# Side-chain swaps in a nanobody against a putative translation initiation inhibitor

The target was a putative translation initiation inhibitor from Alphaproteobacteria.

Target sequence: MRYAISSGSPFEKIGGYSRAIVDDDWVFISGTSGYVEGETEADDAVGQTKKALEIISSTLAEAGGGLRDIVSLRVYVARREDILDIAKHLGTVFQDPRPTNTTVTCGFVNDEIKVEIEVTARIRK

Starting nanobody, numbered sequentially along the chain: QVQLVESGGGLVQTGDSLRLSCAASGRTFSILIMGWFRQAPGKERELVAAIFVSSGITYYADFAKGRFTISRDNAKNMLYLRMSSLKPEDTAVYYCAANVLLSPTSLANSPTYWGQGTQVTVSS

This is the structural model for those sequences.
Amino acid sequence: MRYAISSGSPFEKIGGYSRAIVDDDWVFISGTSGYVEGETEADDAVGQTKKALEIISSTLAEAGGGLRDIVSLRVYVARREDILDIAKHLGTVFQDPRPTNTTVTCGFVNDEIKVEIEVTARIRK
Amino acid sequence: QVQLVESGGGLVQTGDSLRLSCAASGRTFSILIMGWFRQAPGKERELVAAIFVSSGITYYADFAKGRFTISRDNAKNMLYLRMSSLKPEDTAVYYCAANVLLSPTSLANSPTYWGQGTQVTVSS
Repeated sequence: MRYAISSGSPFEKIGGYSRAIVDDDWVFISGTSGYVEGETEADDAVGQTKKALEIISSTLAEAGGGLRDIVSLRVYVARREDILDIAKHLGTVFQDPRPTNTTVTCGFVNDEIKVEIEVTARIRK
Repeated sequence: QVQLVESGGGLVQTGDSLRLSCAASGRTFSILIMGWFRQAPGKERELVAAIFVSSGITYYADFAKGRFTISRDNAKNMLYLRMSSLKPEDTAVYYCAANVLLSPTSLANSPTYWGQGTQVTVSS
């Protein structure tokens, strides 16, 4: 069975997107930013990583899973110098077996965004 | 990051026409979609019309089709809603909204910015 988890945006239908798609055991989560305008705890890349993982975890919980079910990460990073600190944090979060990880640098429209995380998970039953 | 200011609301009579305006400022280059929403007393906020900024493709709620026209002046960063054949049921606070691109890779992170609203009252 396939269903969507909404992003909550009133423009979601018009823009043709979802926060996540659940398809049987699989969960596909759109790239997720931990940046929140006006909140200072998300000022640096590690803080934004933590916040993004909180949102991803909440999304997985709606599908009956958790971070433990993640099999693949794609990590989009604004600045090269942040990559090692992000990787160290991810190492504290994920246990054996660890998800695959592709990390790239890319530009963001908003200069305050330092990291975005895209996730594929499989919920084991 | 994006500020929206509505104007043009007021008290009008059934059958009148009215044009609402919304001035956008800030990082307006990143706006993907703009729209008008309305909220009548005791009701939930509902979509009236939306427009994709770059393509000009529009959407209308069923109640707005044939009576309302959404448009945008790209050079001035202005969004308009022309309302004709107004009915008392159109009485509401009208809000301008913008859906903003934060990431080239995901629309799901695209936040919505709201104006403060402008009151439209249609008397019988």

All structures and binding effects here were computed rather than measured, and may be mistaken.

## Round 1: Tyr59→Ile

The nanobody's Tyr59→Ile variant was predicted to bind about as strongly as the start. Neither could be placed reliably on the target, so this CDR2 swap revealed little about what the position preferred. The starting design remained the parent sequence, the basis for further swaps.

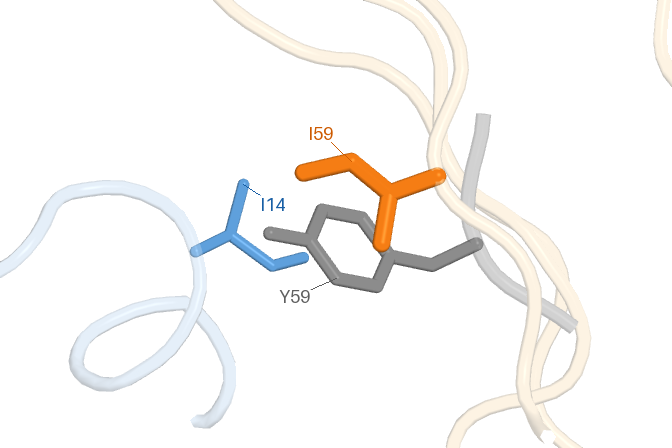
Tyr59→Ile is shown near target Ile14, with the old side chain gray, the new one orange and the target blue. Each close-up shows one of several predicted models, with close polar atoms joined by dashes; the text goes by what most predictions agree on, which may be fewer bonds.

## Round 2: Arg27→Tyr

The computed effect of Arg27→Tyr on binding was roughly neutral. Exchanging a positive charge for an aromatic ring in CDR1 still left the nanobody without a defined position on the target, and the swap was not kept.

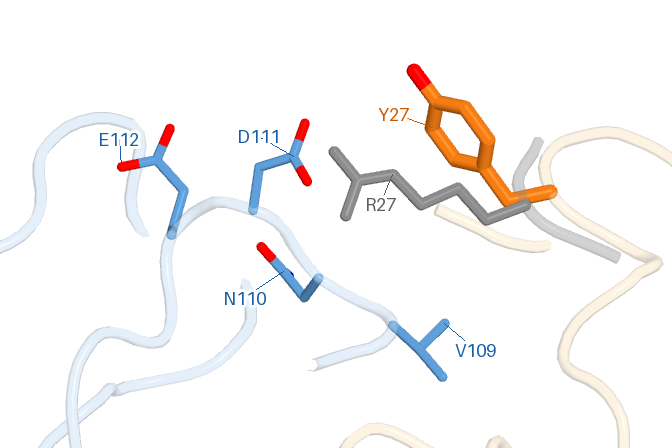
Arg27→Tyr is shown beside target Val109, Asn110, Asp111 and Glu112.

## Round 3: Leu102→Gln and Pro111→Arg

Leu102→Gln with Pro111→Arg gave what was predicted to be a far better binder. With these CDR3 swaps, a well-defined complex appeared. Binder Gln102 formed backbone-to-backbone hydrogen bonds with target Val109 and Asn110, and also packed against and hydrogen-bonded to the latter. Binder Arg111 lay against target Glu37 in a salt bridge and hydrogen-bonded to the backbone of target Tyr35.

Leucine and proline side chains cannot form hydrogen bonds, so the new polar groups plausibly helped anchor CDR3 to these target loops. Neither swap could be credited alone, and both entered the parent sequence.

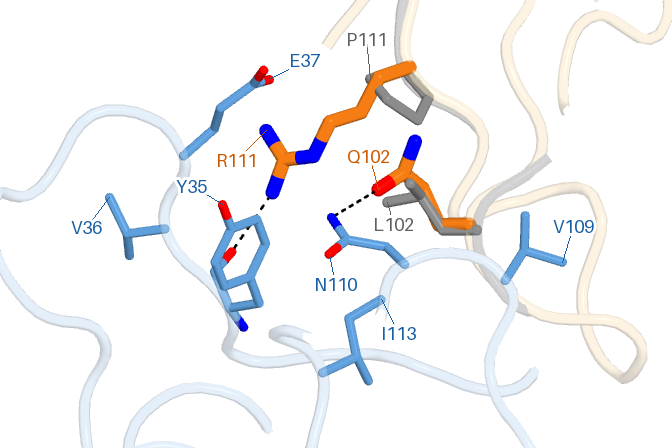
Leu102→Gln and Pro111→Arg are shown with target Tyr35, Glu37, Val109 and Asn110.

## Round 4: Ser103→Pro and Leu107→Arg

Adding Ser103→Pro and Leu107→Arg was expected to make binding far weaker. In the parent's CDR3, Ser103 had packed against target Phe108 and hydrogen-bonded to target Glu116, while Leu107 rested on target Tyr17. The variant had no reliable placement. Proline removed a hydroxyl and constrained the backbone, and arginine put a charge at a hydrophobic contact. Either could have been responsible, and both were discarded.

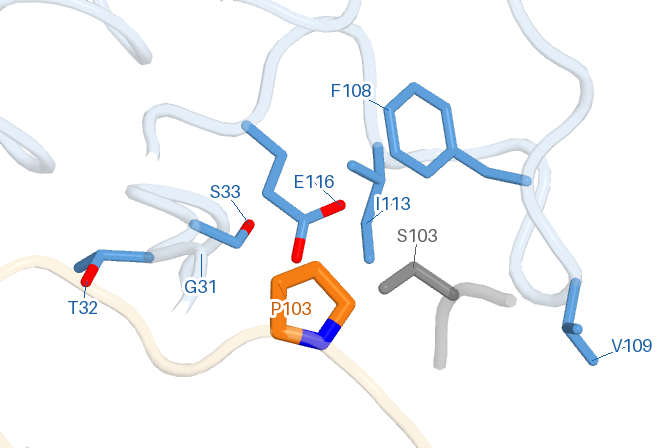
Ser103→Pro is overlaid on the parent's pose near target Phe108, Val109 and Glu116.

## Round 5: Arg27→Tyr, Ser30→Gly and Met34→Pro

The variant carrying Arg27→Tyr, Ser30→Gly and Met34→Pro was predicted to bind far less strongly. The original CDR1 residues had only grazed the target: Arg27 at target Val109 and Asn110, Ser30 at target Val109, and Met34 at target Phe11. Yet the complex lost its definition. This suggested a disturbance of the nanobody's own shape, perhaps by proline, although no swap was isolated. The parent sequence stayed unchanged.

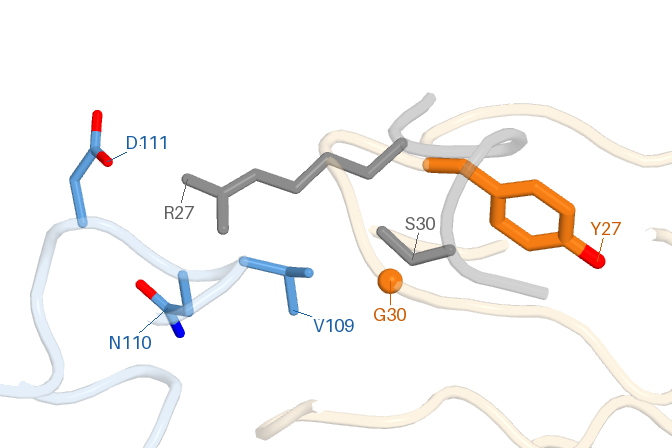
Arg27→Tyr and Ser30→Gly are shown near target Val109, Asn110 and Asp111.

## Round 6: Asn99→Leu

The modelled effect of Asn99→Leu on binding was favorable. This CDR3 position packed against target Phe11 both before and after the swap. Leucine is close to asparagine in size but nonpolar, so it probably suited the aromatic ring better and avoided the cost of drawing an amide out of water. Leu99 joined the parent sequence.

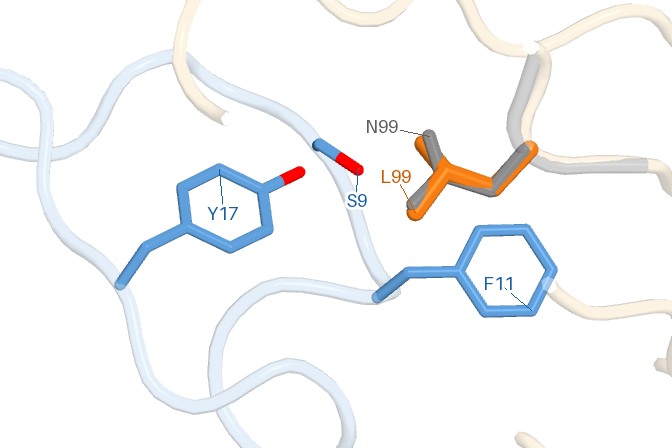
Asn99→Leu is shown with target Ser9, Phe11 and Tyr17.

## Round 7: Gly35→Pro

Gly35→Pro yielded a much worse predicted binder. Gly35, at the end of CDR1, had only brushed target Phe11, but with proline there no dependable complex emerged. Glycine fits tight spaces, whereas proline adds a rigid ring and lacks a backbone NH, so the swap may have distorted the local fold. It was dropped.

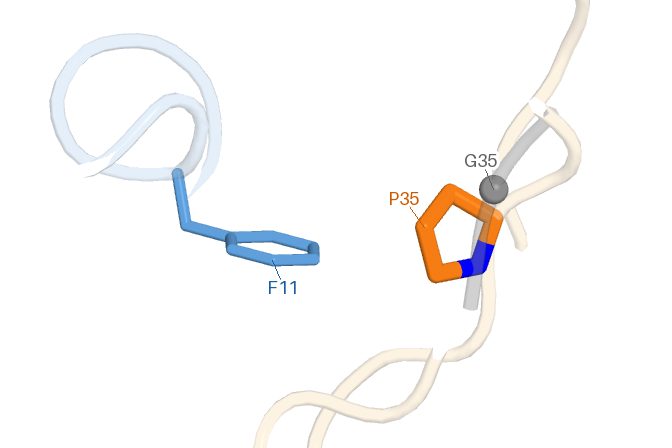
Gly35→Pro is shown beside target Phe11.

## Round 8: Ser30→Thr, Ile33→Val and Tyr59→Met

Introducing Ser30→Thr, Ile33→Val and Tyr59→Met was expected to weaken binding. Binder Thr30 packed against target Val109, which serine had only skimmed. Binder Val33 kept isoleucine's partners, target Phe11 and Ile14, and Met59 still met target Ile14. The contacts alone did not explain the decline, though a shorter side chain or a missing ring might have covered this hydrophobic patch less snugly. None of the swaps was retained.

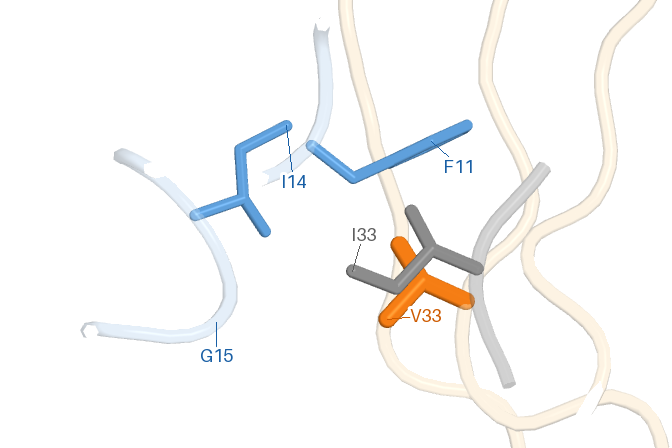
Ile33→Val is shown with target Phe11, Ile14 and Gly15.

## Round 9: Arg27→Tyr, Ser103→Phe and Leu107→Asn

The Arg27→Tyr, Ser103→Phe and Leu107→Asn variant was predicted to bind far more weakly. In the parent, Arg27 had hydrogen-bonded to the backbone of target Val109, Ser103 had engaged target Phe108 and Glu116, and Leu107 had leaned on target Tyr17. The variant could not be placed with confidence and was set aside. As in round 4, a small hydrogen-bonding residue and a hydrophobic one had been replaced together in CDR3, suggesting that at least one mattered.

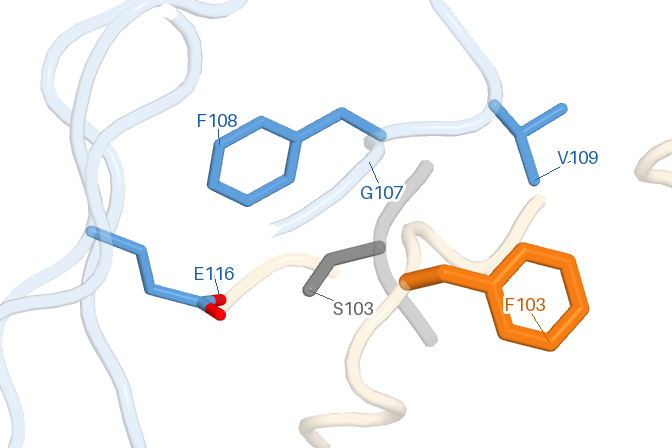
Ser103→Phe is shown among target Gly107, Phe108, Val109 and Glu116.

## Round 10: Tyr59→Asp, Leu101→Val and Ser110→Arg

The computed effect of Tyr59→Asp, Leu101→Val and Ser110→Arg on binding was strongly detrimental. Binder Tyr59 had covered target Ile14, and binder Leu101 had covered target Val109, while binder Ser110 had no consistent partner. Afterwards, no clear binding mode remained. A carboxylate beside a hydrophobic residue was a plausible cause, but the CDR3 swaps could also have contributed. The parent sequence was kept.

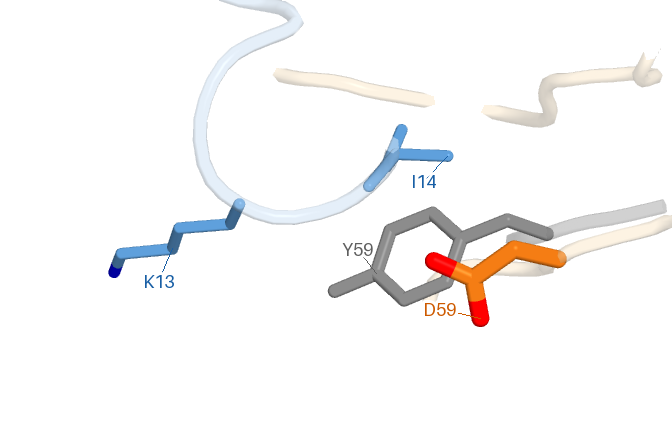
Tyr59→Asp is shown near target Lys13 and Ile14.

## Round 11: Ser103→Gly and Thr105→Arg

Ser103→Gly with Thr105→Arg made a worse binder in the predictions. Both original CDR3 residues had hydrogen-bonded to target Glu116. Gly103 only grazed target Phe108, Ile113 and Glu116, while Arg105 kept threonine's packing with target Tyr76 and touched Glu116 without forming a salt bridge. The backbone bond from binder Gln102 to target Asn110 also vanished, as did the bond from binder Thr112 to target Ser9. Well-placed hydroxyls seemed to serve the glutamate better than a nearby positive charge, and neither swap was kept.

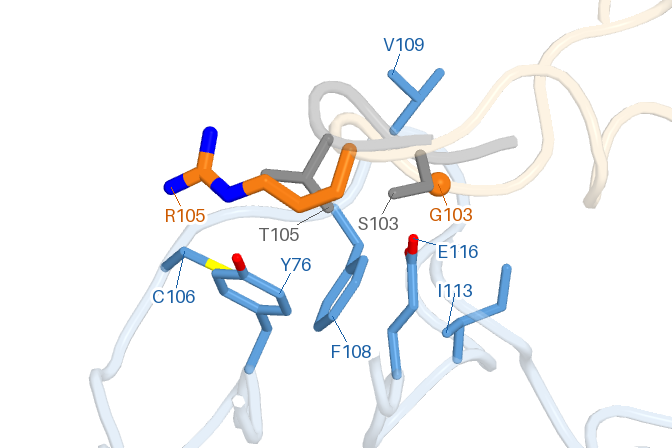
Thr105→Arg and Ser103→Gly are shown with target Tyr76, Phe108, Ile113 and Glu116.

## Round 12: Ser110→Asn

Adding Ser110→Asn to the binder was expected to make binding weaker. Neither residue at this CDR3 position touched the target consistently, so the contacts offered no explanation. Serine stayed in the parent sequence.

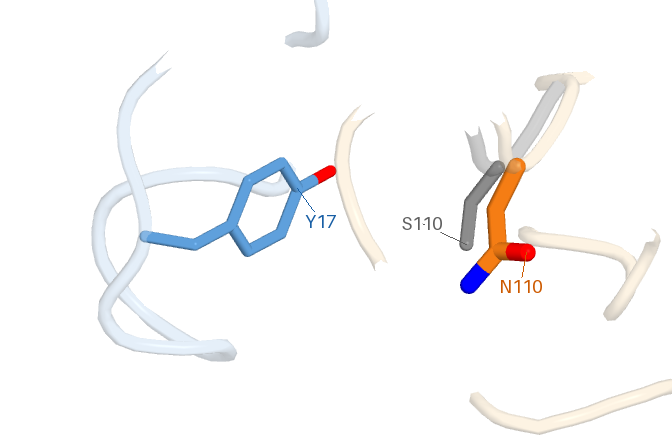
Binder Ser110→Asn is shown with target Tyr17.

## Round 13: Ser54→Ala and Thr105→Pro

The variant with Ser54→Ala and Thr105→Pro was predicted to bind less strongly. Position 54, in CDR2, had no lasting target contact in either form. Binder Pro105 packed against target Tyr76, Phe108 and Glu116, and binder Pro104 gained contact with target Val109, but threonine's hydrogen bond to Glu116 was gone. As with Arg105, packing apparently did not make up for that bond, although neither swap at 105 was tested alone. The pair was discarded.

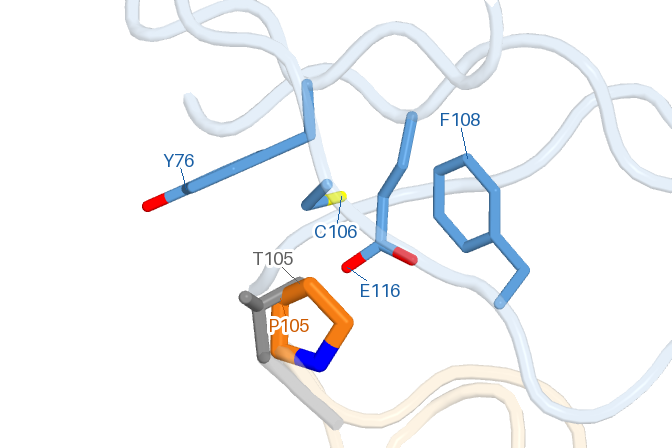
Thr105→Pro is shown among target Tyr76, Cys106, Phe108 and Glu116.

## Round 14: Pro104→Gly

The predicted effect of Pro104→Gly on binding was favorable. Proline had rested against target Gly107 and Phe108, whereas glycine only brushed target Val109. However, neighboring binder Ser103 gained a backbone-to-backbone hydrogen bond with that valine, and framework Gln1 reached target Glu37. Packing was lost between binder Thr105 and target Tyr76, and between binder Ala108 and target Tyr17. Glycine's flexibility probably let CDR3 align its backbone better with the target's, outweighing those losses. Gly104 entered the parent sequence.

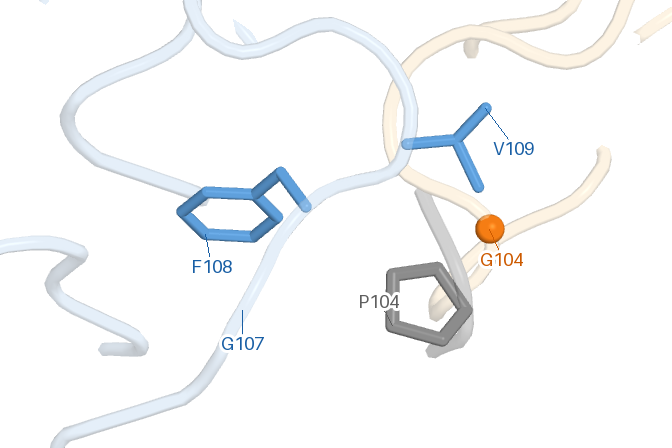
Pro104→Gly is shown beside target Gly107, Phe108 and Val109.

## Round 15: Asn109→Tyr

Asn109→Tyr produced a far worse modelled binder. This CDR3 asparagine had hydrogen-bonded to target Glu116 and to the backbone of target Gly31 and Ser33, while packing against target Thr32 and Ser33. Tyrosine kept only the Ser33 packing and bonded instead to the backbone of target Tyr35.

Binder Thr105 regained target Tyr76, and binder Ala108 made a backbone hydrogen bond to target Arg19. However, binder Gln102 and Ser103 lost their backbone bonds to target Val109, and binder Gln1 left target Glu37. The bulky ring probably shifted the loop out of a close polar fit. Asparagine was retained.

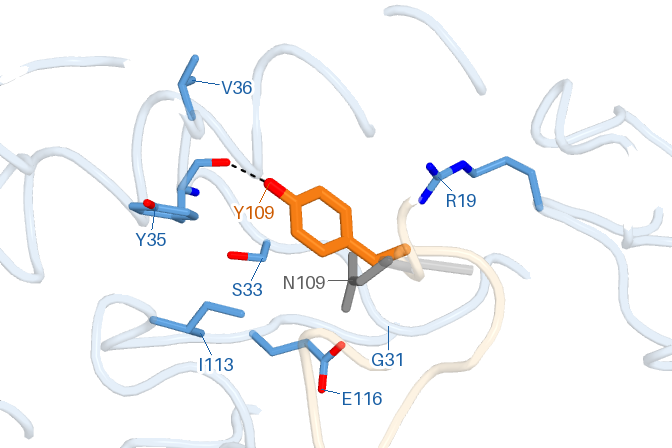
Asn109→Tyr is shown with target Arg19, Gly31, Ser33, Tyr35 and Glu116.

## Round 16: Ser30→Leu, Leu32→Tyr and Ile57→Thr

Adding Ser30→Leu, Leu32→Tyr and Ile57→Thr was expected to make binding tighter. Binder Leu30 packed against target Val109, which serine had hardly reached. Positions 32 in CDR1 and 57 in CDR2 had no persistent target contact before or after, and binder Gln102 lost its backbone bond to target Val109. Extra hydrophobic contact may have helped, but Leu30 was not tested alone, and Thr30 had met the same valine in a variant that fared worse. All three swaps were carried forward.

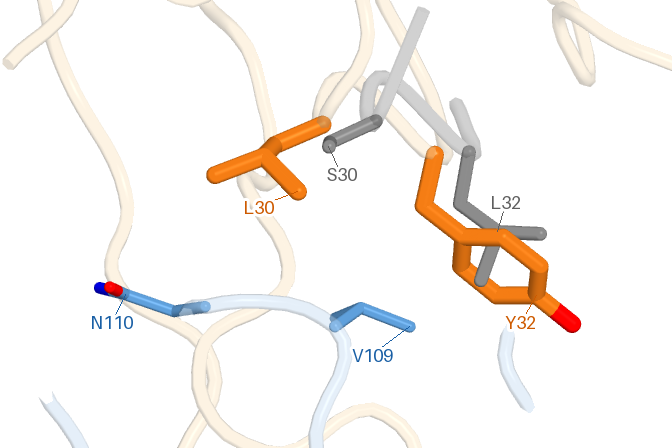
Ser30→Leu and Leu32→Tyr are shown with target Val109 and Asn110.

## The resulting design and the target's preferences

The best design carried Ser30→Leu, Leu32→Tyr, Ile57→Thr, Asn99→Leu, Leu102→Gln, Pro104→Gly and Pro111→Arg. It had a confidently modelled interface and was predicted to bind far better than the start.

Final sequence: QVQLVESGGGLVQTGDSLRLSCAASGRTFLIYIMGWFRQAPGKERELVAAIFVSSGTTYYADFAKGRFTISRDNAKNMLYLRMSSLKPEDTAVYYCAALVLQSGTSLANSRTYWGQGTQVTVSS

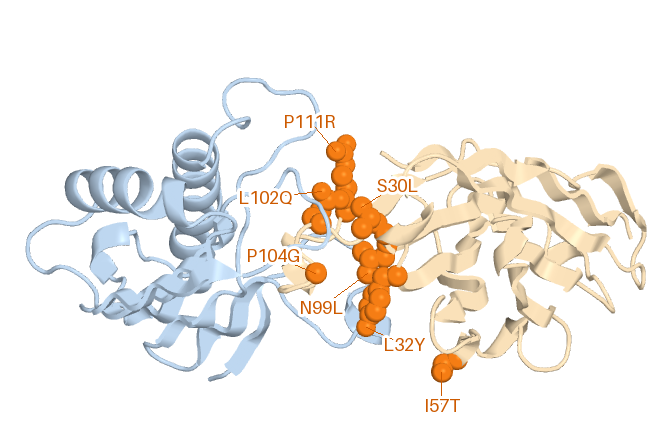
The whole final complex is shown with the target pale blue, the binder pale orange and the side chains that differ from the start as orange spheres.

The predictions favored nonpolar cover for the target's hydrophobic residues. Target Pro10 and Phe11 were covered by a group comprising binder Ile33, Phe37, Ala97, Leu99, Thr112 and Trp114, with direct evidence for leucine over asparagine at 99. Target Ile14 met binder Leu47, Phe52 and Tyr59, target Tyr17 met binder Leu99 and Leu107, and target Val109 met binder Leu30 and Leu101.

Elsewhere in CDR3, they favored closely fitted polar groups: Gln102 at target Asn110, Arg111 opposite target Glu37, and compact Ser103, Thr105 and Asn109 around target Glu116. Glycine was preferred to proline at binder position 104, apparently because it eased backbone pairing with the target.

The clearest things to avoid in the binder, each tested alone, were proline at 35, tyrosine at 109 and, less severely, asparagine at 110. Combined swaps also cautioned against proline at 34, removing the hydroxyls at 103 and 105, a charge at 59, and charged or polar residues at 107. Overall, predicted binding was best with nonpolar side chains on the hydrophobic patches and small hydrogen-bonding ones around target Glu116.